Q: The target is the Rap1a immunity protein domain-containing protein from Oxalicibacterium flavum, with this sequence: MQMLLVGSFNTFALDGNYYHNVCNAKDAREGICVGFINGFMNGVSAQAYLTKQQKFFCLPEHVTTLQLIDLFKKQLRDEPQIRHLPSEVLFGGLLKDTFPCR

The starting nanobody, numbered sequentially, is: QVQLQESGGGLVQPGGSLRLSCAASGSVGRLDIMGWYRQDPGKGRELVALIFYDGIPLYAGSVKGRFTISRDNAKNTVYLEMSSLKPEDTAVYYCNAVQKIGPGRFASFWGQGTQVTVSS

Predicted structure:
């Protein structure tokens, strides 16, 4: 039991290098990028709802998933020196910087 | 420019403990994220732990519960307390710091690494 939980998720970090490759792929791997963005946004929304807390970013109405993907791809392209960070840290930081509250 | 200096590596037996330190010097502003990576033989560098400026940590699953990361913002220093060490933890451990330098702009700095060897 212990081995499955630790070994399966720990061996290969899903970082900026991973998503730089899959978000720019010209095949079915592009779906992994979409899934990450949507999963992240849904997870943050669910956490905010369940804890009755404000999100750490303030998304304007009408910002689309494609727009968010383009922003993430730009960050990964332009800032290779941080691609080693976990993808959630990278994307969360991008949202906070791009869509600050107040 | 920021320079990072690791210390505390060495040789220990399985089940042993070590404490790594990494001190930042130079033109040190706020270091938004500090962390530890390791390089296993035959693999690239992998995340061990990182810590945000406010003290919130993030751990790789393989070390959670055995390693503790902490930081002292006044000293610009990050620590890694390693316990219950296993031969699989044998690696060169690298300190990393990430500094926000503008909207969407970051600098990243690496130490030279410190060897940790866990041998039975």
């Amino acid at each position: 039991m212990q081995m499955l939980l630790v070994g399966s998720f720990n061996t290969f970090a899903l970082d900026g290098n991973y998503y730089h490759n899959v978000c720019n792929a010209k095949d079915a791997r592009e779906g992994i990028c979409v899934g990450f963005i949507n999963g992240f946004m849904n997870g943050v929304s669910a956490q905010a709802y369940l804890t009755k807390q404000q999100k750490f970013f303030c998304l304007p109405e009408h910002v689309t998933t494609l727009q968010l993907i383009d922003l993430f791809k730009k960050q990964l392209r332009d800032e290779p020196q941080i691609r080693h960070l976990p993808s959630e840290v990278l994307f969360g930081g991008l949202l906070k910087d791009t869509f600050p509250c107040r | 420019q920021v320079q990072l200096q690791e210390s505390g590596g060495g040789l220990v037996q399985p089940g042993g403990s070590l404490r790594l330190s990494c001190a930042a010097s130079g033109s040190v502003g706020r270091l938004d994220i500090m962390g530890w990576y390791r390089q296993d033989p035959g693999k690239g560098r992998e995340l061990v732990a990182l810590i945000f400026y406010d003290g919130i940590p993030l751990y790789a699953g393989s070390v959670k519960g055995r390693f503790t990361i902490s930081r002292d913002n006044a000293k610009n220093t990050v620590y890694l307390e390693m316990s219950s060490l296993k031969p699989e933890d044998t690696a060169v451990y690298y300190c990393n710091a990430v500094q926000k330098i503008g909207p969407g702009r970051f600098a990243s700095f690496w130490g030279q690494g410190t060897q940790v060897t866990v041998s039975s």

A: All structures and outcomes here are computed, and no experiment supports them.

Q: What do leucine in place of Gly104 and tryptophan in place of Phe106 do in the binder's CDR3?

A: They are predicted to boost binding, and become part of the working design. Leu104 rests against target Asp97, which glycine only grazed. Trp106 keeps phenylalanine's contacts with target Gln81 and Ile82, adding a backbone hydrogen bond to Glu79. Either could account for the gain.

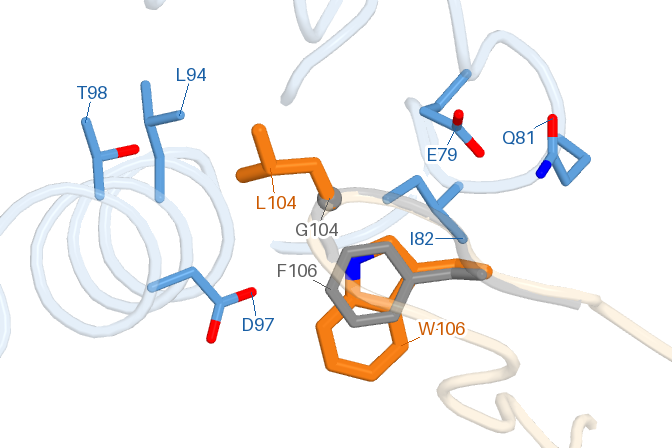
Leu104 and Trp106 near target Glu79, Ile82 and Asp97, with old side chains gray, new ones orange and target residues blue. These views use one predicted model apiece and draw its polar contacts as dashes; the text counts only contacts that most of the models share.

Q: Next, threonine in place of Asn96 and isoleucine in place of Leu104, both in CDR3?

A: Predicted binding diminishes sharply. Asn96 hydrogen-bonded to target His84, which the shorter threonine hardly reaches, and Ile104 only skims target Asp97. The binder shifts, loosening its hold on target Gln81 and Ile82.

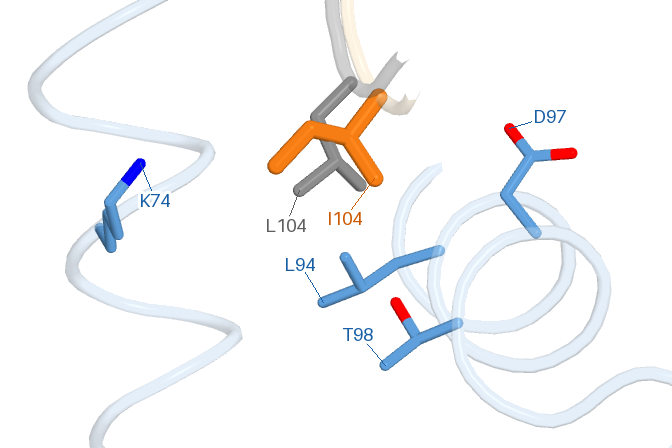
Isoleucine in place of Leu104, near target Leu94 and Asp97.

Q: And histidine in place of Tyr59 in CDR2, with leucine in place of Val98 in CDR3?

A: This is predicted to be very harmful, leaving no reliable docked arrangement. Tyr59 had no lasting target contact, whereas Val98 nestled against target Ile82 and Leu85. Leucine may crowd that spot, though it is not tested alone.

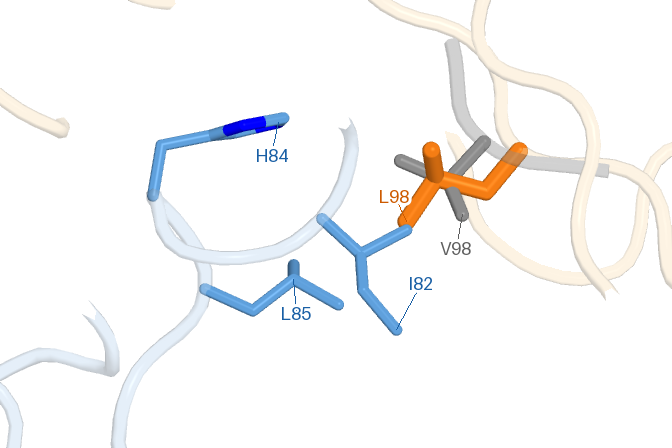
Leucine in place of Val98, beside target Ile82 and Leu85.

Q: What about isoleucine in place of Leu50 in CDR2 and alanine in place of Gly102 in CDR3?

A: The pair is predicted to be helpful and joins the working design. Ile50 lies against target Pro86 as leucine did, and position 102 still has no steady partner. Binder Ile33 regains its starting contact with target Leu85, hinting at better seating, but the cause is unclear.

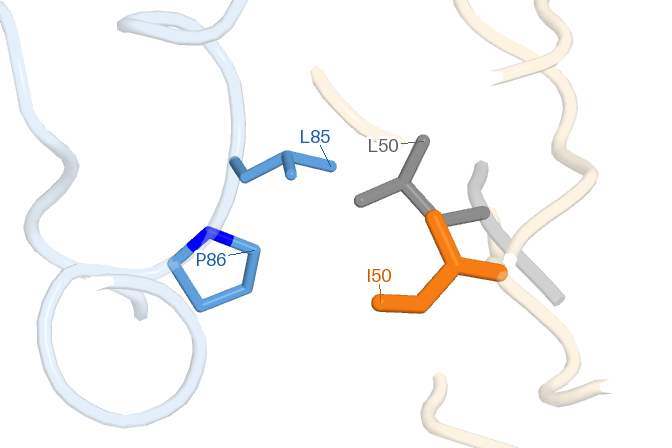
Isoleucine in place of Leu50, near target Leu85 and Pro86.

Q: How does histidine in place of Trp106 fare?

A: It is predicted to boost binding and is carried forward. The backbone bonds to target Glu79 and Gln81 and the Ile82 contact survive, while histidine also presses against Glu79 and hydrogen-bonds to it. A compact polar ring plausibly suits that acidic neighbor. Binder Pro103 and Leu104 also settle onto target Asp97 and Leu94, respectively.

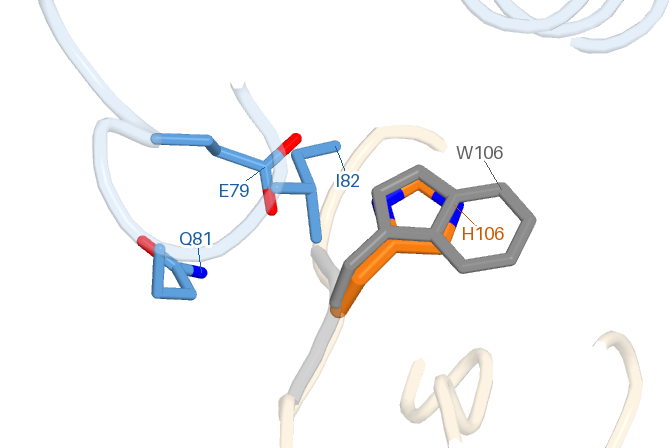
Histidine in place of Trp106, among target Glu79, Gln81 and Ile82.

Q: Then valine in place of Ile33 in CDR1, with glycine in place of Leu104?

A: Trimming both is predicted to diminish binding. Val33 scarcely reaches target Leu85, and Gly104 gives up leucine's contacts with target Leu94 and Asp97, including a backbone hydrogen bond. Binder Leu58 and Pro103 lose contacts too. Less buried surface is a likely explanation.

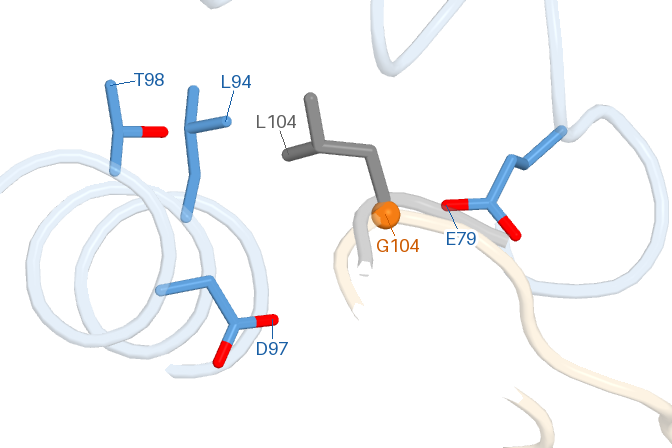
Glycine in place of Leu104, near target Leu94 and Asp97.

Q: What follows from tyrosine in place of Pro103 and histidine in place of Arg105, in CDR3?

A: They are predicted to be harmless but no improvement, so neither is kept. Tyr103 retains proline's contact with target Asp97 and hydrogen-bonds to Thr98, while position 105 stays peripheral. Binder Leu104, however, trades target Leu94 and Asp97 for Lys74, so gains and losses may cancel.

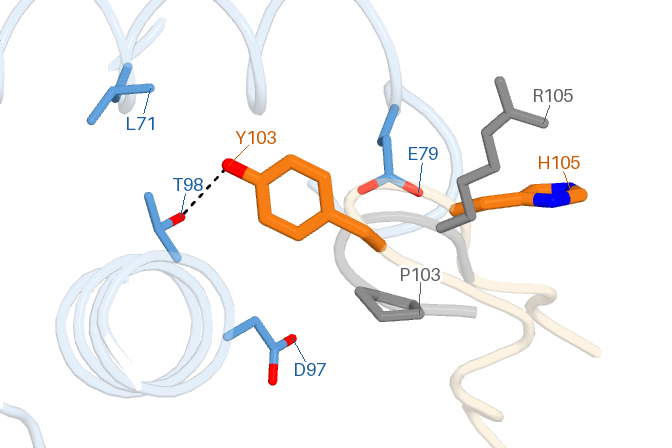
Tyr103 and His105, with target Glu79, Asp97 and Thr98.

Q: And serine in place of Val98?

A: That mutation is predicted to be harmful. Valine fitted against target Ile82 and Leu85, which the small, polar serine merely brushes. This hydrophobic patch appears to need a nonpolar partner.

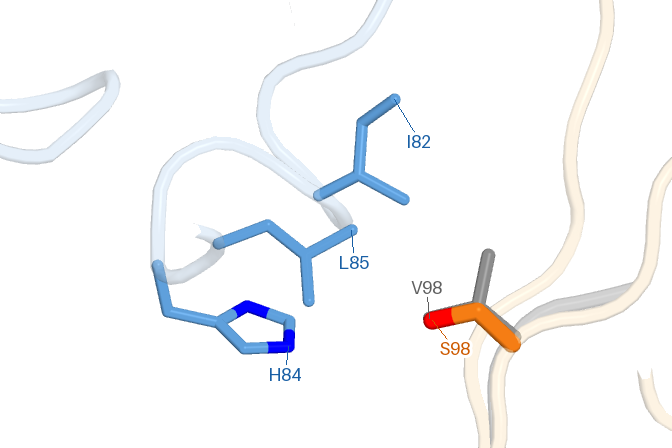
Serine in place of Val98, beside target Ile82 and Leu85.

Q: What about histidine in place of Arg105 by itself?

A: Predicted binding is essentially unchanged, and the working design keeps arginine. Both side chains only graze target Glu79, so there seems to be little to lose.

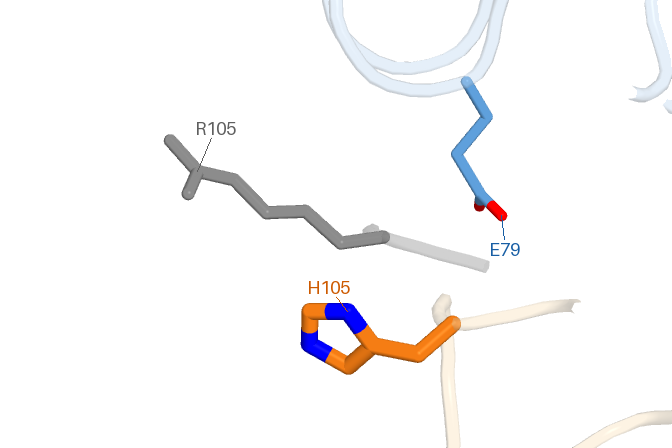
Histidine in place of Arg105, near target Glu79.

Q: How about lysine in place of His106 and asparagine in place of Ser108, in CDR3?

A: Together they are predicted to diminish binding greatly. Lys106 forms a salt bridge with target Asp97 but loses histidine's side-chain contacts with Glu79. Asn108 keeps serine's hold on target Gln81 and adds a hydrogen bond to His84. Meanwhile binder Pro103 leaves target Asp97 and binder Leu104 leaves target Leu94. The new polar bonds apparently cannot repay the lost fit.

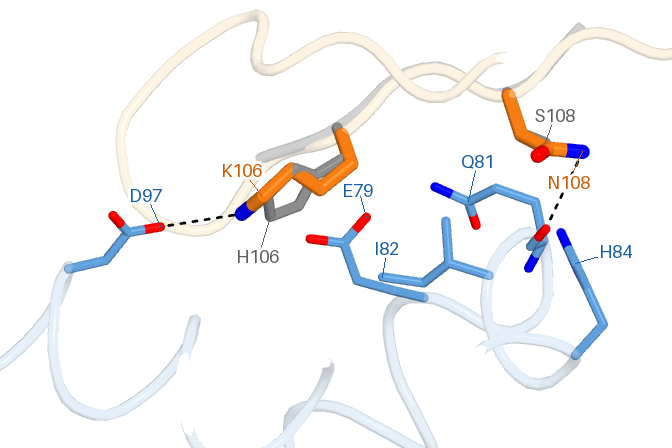
Lys106 and Asn108, with target Glu79, Gln81, His84 and Asp97.

Q: Next, leucine in place of Ile50 and proline in place of Arg105?

A: This trial is predicted to be very harmful. Leu50 still meets target Pro86, and Pro105 moves against target Glu79, but binder Leu104 loses target Leu94 and Asp97. Proline's rigid backbone may distort the loop, though the reversal at 50 could contribute.

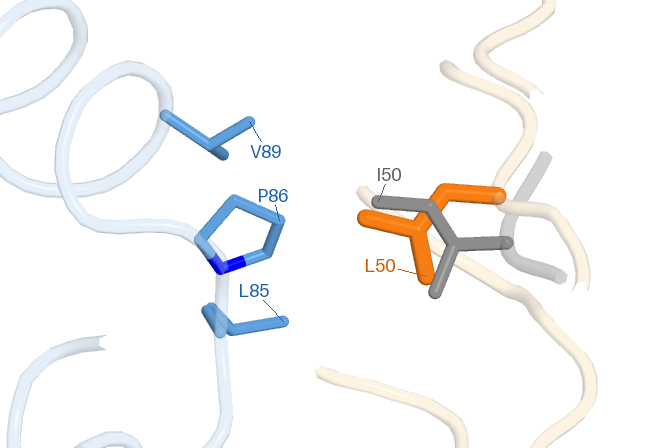
Leucine in place of Ile50, near target Leu85, Pro86 and Val89.

Q: And aspartate in place of Asn96, with leucine in place of Val98?

A: A steep drop in binding is predicted, with no dependable pose. The original residues held target His84, Ile82 and Leu85. Both trials containing Leu98 end this way, which casts suspicion on it, but placing a charge at 96 may also be costly.

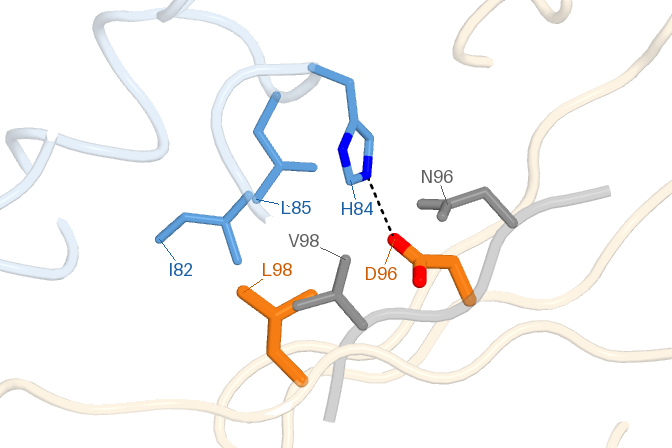
Asp96 and Leu98, by target Ile82, His84 and Leu85.

Q: What happens with histidine in place of Arg105 and leucine in place of Ser108?

A: They are predicted to diminish binding severely. Leucine cannot make serine's hydrogen bond to the target Gln81 backbone and lands on Pro86 as the binder shifts. Binder Ile33, Tyr37 and Ile50 all lose contacts, and His105 sits clear of the target. Since His105 alone was neutral, Leu108 is the likely cause.

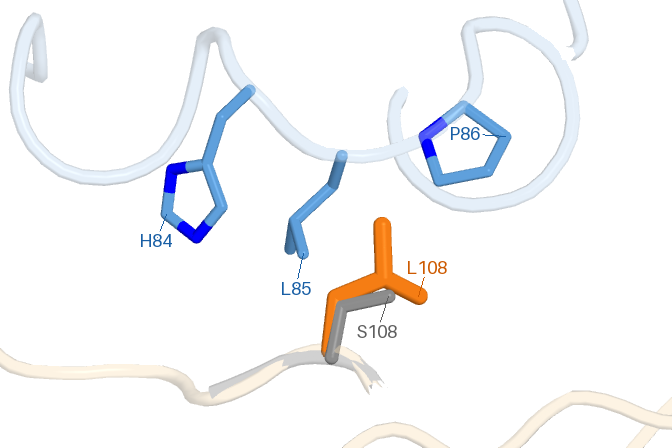
Leucine in place of Ser108, near target His84, Leu85 and Pro86, with the old binder overlaid on the new pose.

Q: What of lysine in place of Pro103 and phenylalanine in place of His106?

A: The combination is predicted to be harmful. Lys103 still touches target Asp97, and binder Arg105 gains a salt bridge to target Glu79. Phe106 preserves histidine's packing and backbone bonds but lacks its side-chain hydrogen bond to Glu79. That loss may matter, as may losing proline's rigidity.

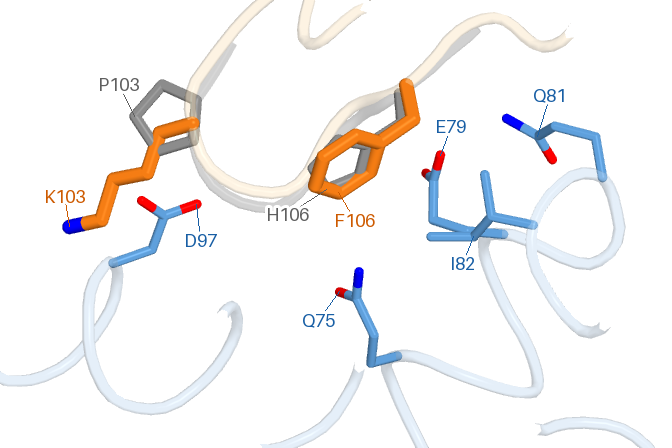
Lys103 and Phe106, with target Glu79, Ile82 and Asp97.

Q: And serine in place of Pro103, with glycine in place of Ser108?

A: Predicted binding falls heavily, and the binder docks differently. Ser103 loses proline's contact with target Asp97, while Gly108 has no hydroxyl to bond with target Gln81. Both mutations could also make CDR3 floppier.

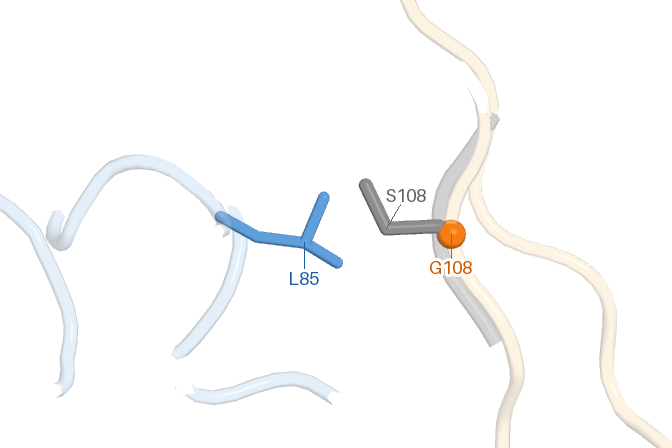
Glycine in place of Ser108, near target Leu85, with the old binder overlaid on the new pose.

Q: What about valine in place of Ile50 and threonine in place of Lys100, the latter in CDR3?

A: These are predicted to be very harmful. Val50 still reaches target Pro86, but the short, neutral Thr100 forfeits lysine's salt bridge with target Asp97. The pose moves, and binder Pro103 and Leu104 lose packing. The missing charge pair is a plausible, though unisolated, cause.

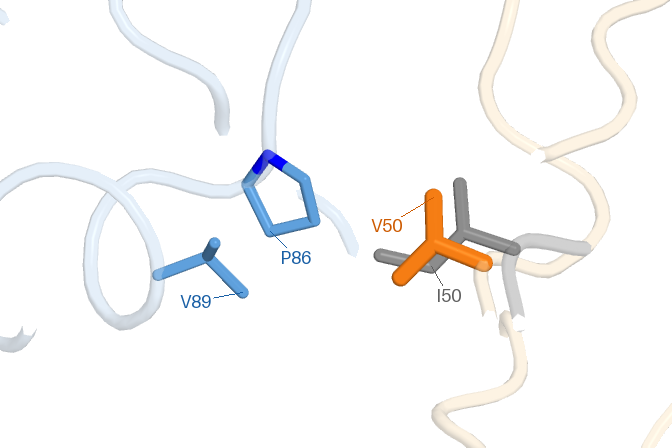
Valine in place of Ile50, near target Pro86 and Val89.

Q: Which design is best overall?

A: The working design carrying Ile50, Ala102, Leu104 and His106 has a confidently modelled interface and is predicted to bind far better than the start: QVQLQESGGGLVQPGGSLRLSCAASGSVGRLDIMGWYRQDPGKGRELVAIIFYDGIPLYAGSVKGRFTISRDNAKNTVYLEMSSLKPEDTAVYYCNAVQKIAPLRHASFWGQGTQVTVSS

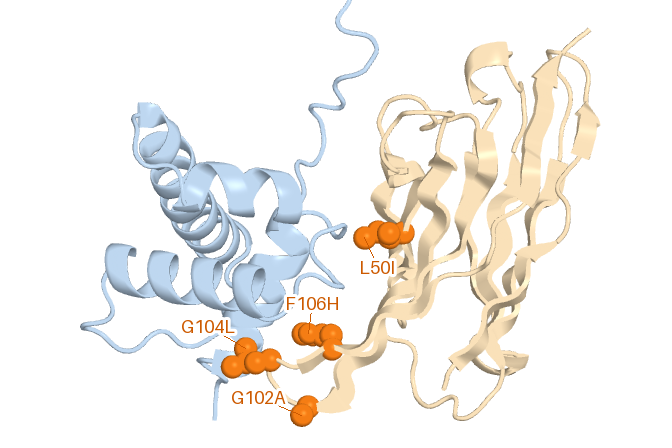
The final complex, with the target pale blue, the binder pale orange and side chains differing from the start as orange spheres.

Q: What does this target want from a binder?

A: Along the target's loop, the predictions favor snug nonpolar partners: binder Val98 against Ile82 and Leu85, Ile33 against Leu85, and Ile50 and Leu58 against Pro86. Polar anchors accompany them: binder His106 at target Glu79, a small hydrogen-bonding Ser108 at Gln81, and Asn96 with framework Tyr37 and Trp110 around His84.

On the target's helical surface, they favor binder Phe52 against Val89, a positive Lys100 paired with Asp97, and Pro103 and Leu104 covering Asp97 and Leu94. Binder position 105 tolerates histidine.

The predictions disfavor serine at 98 and, from paired mutations only, leucine at 98, replacing Asn96, Lys100 or Ser108, shrinking 33 and 104, and proline at 105. Avoid adding polar bonds at the expense of the loop's existing fit.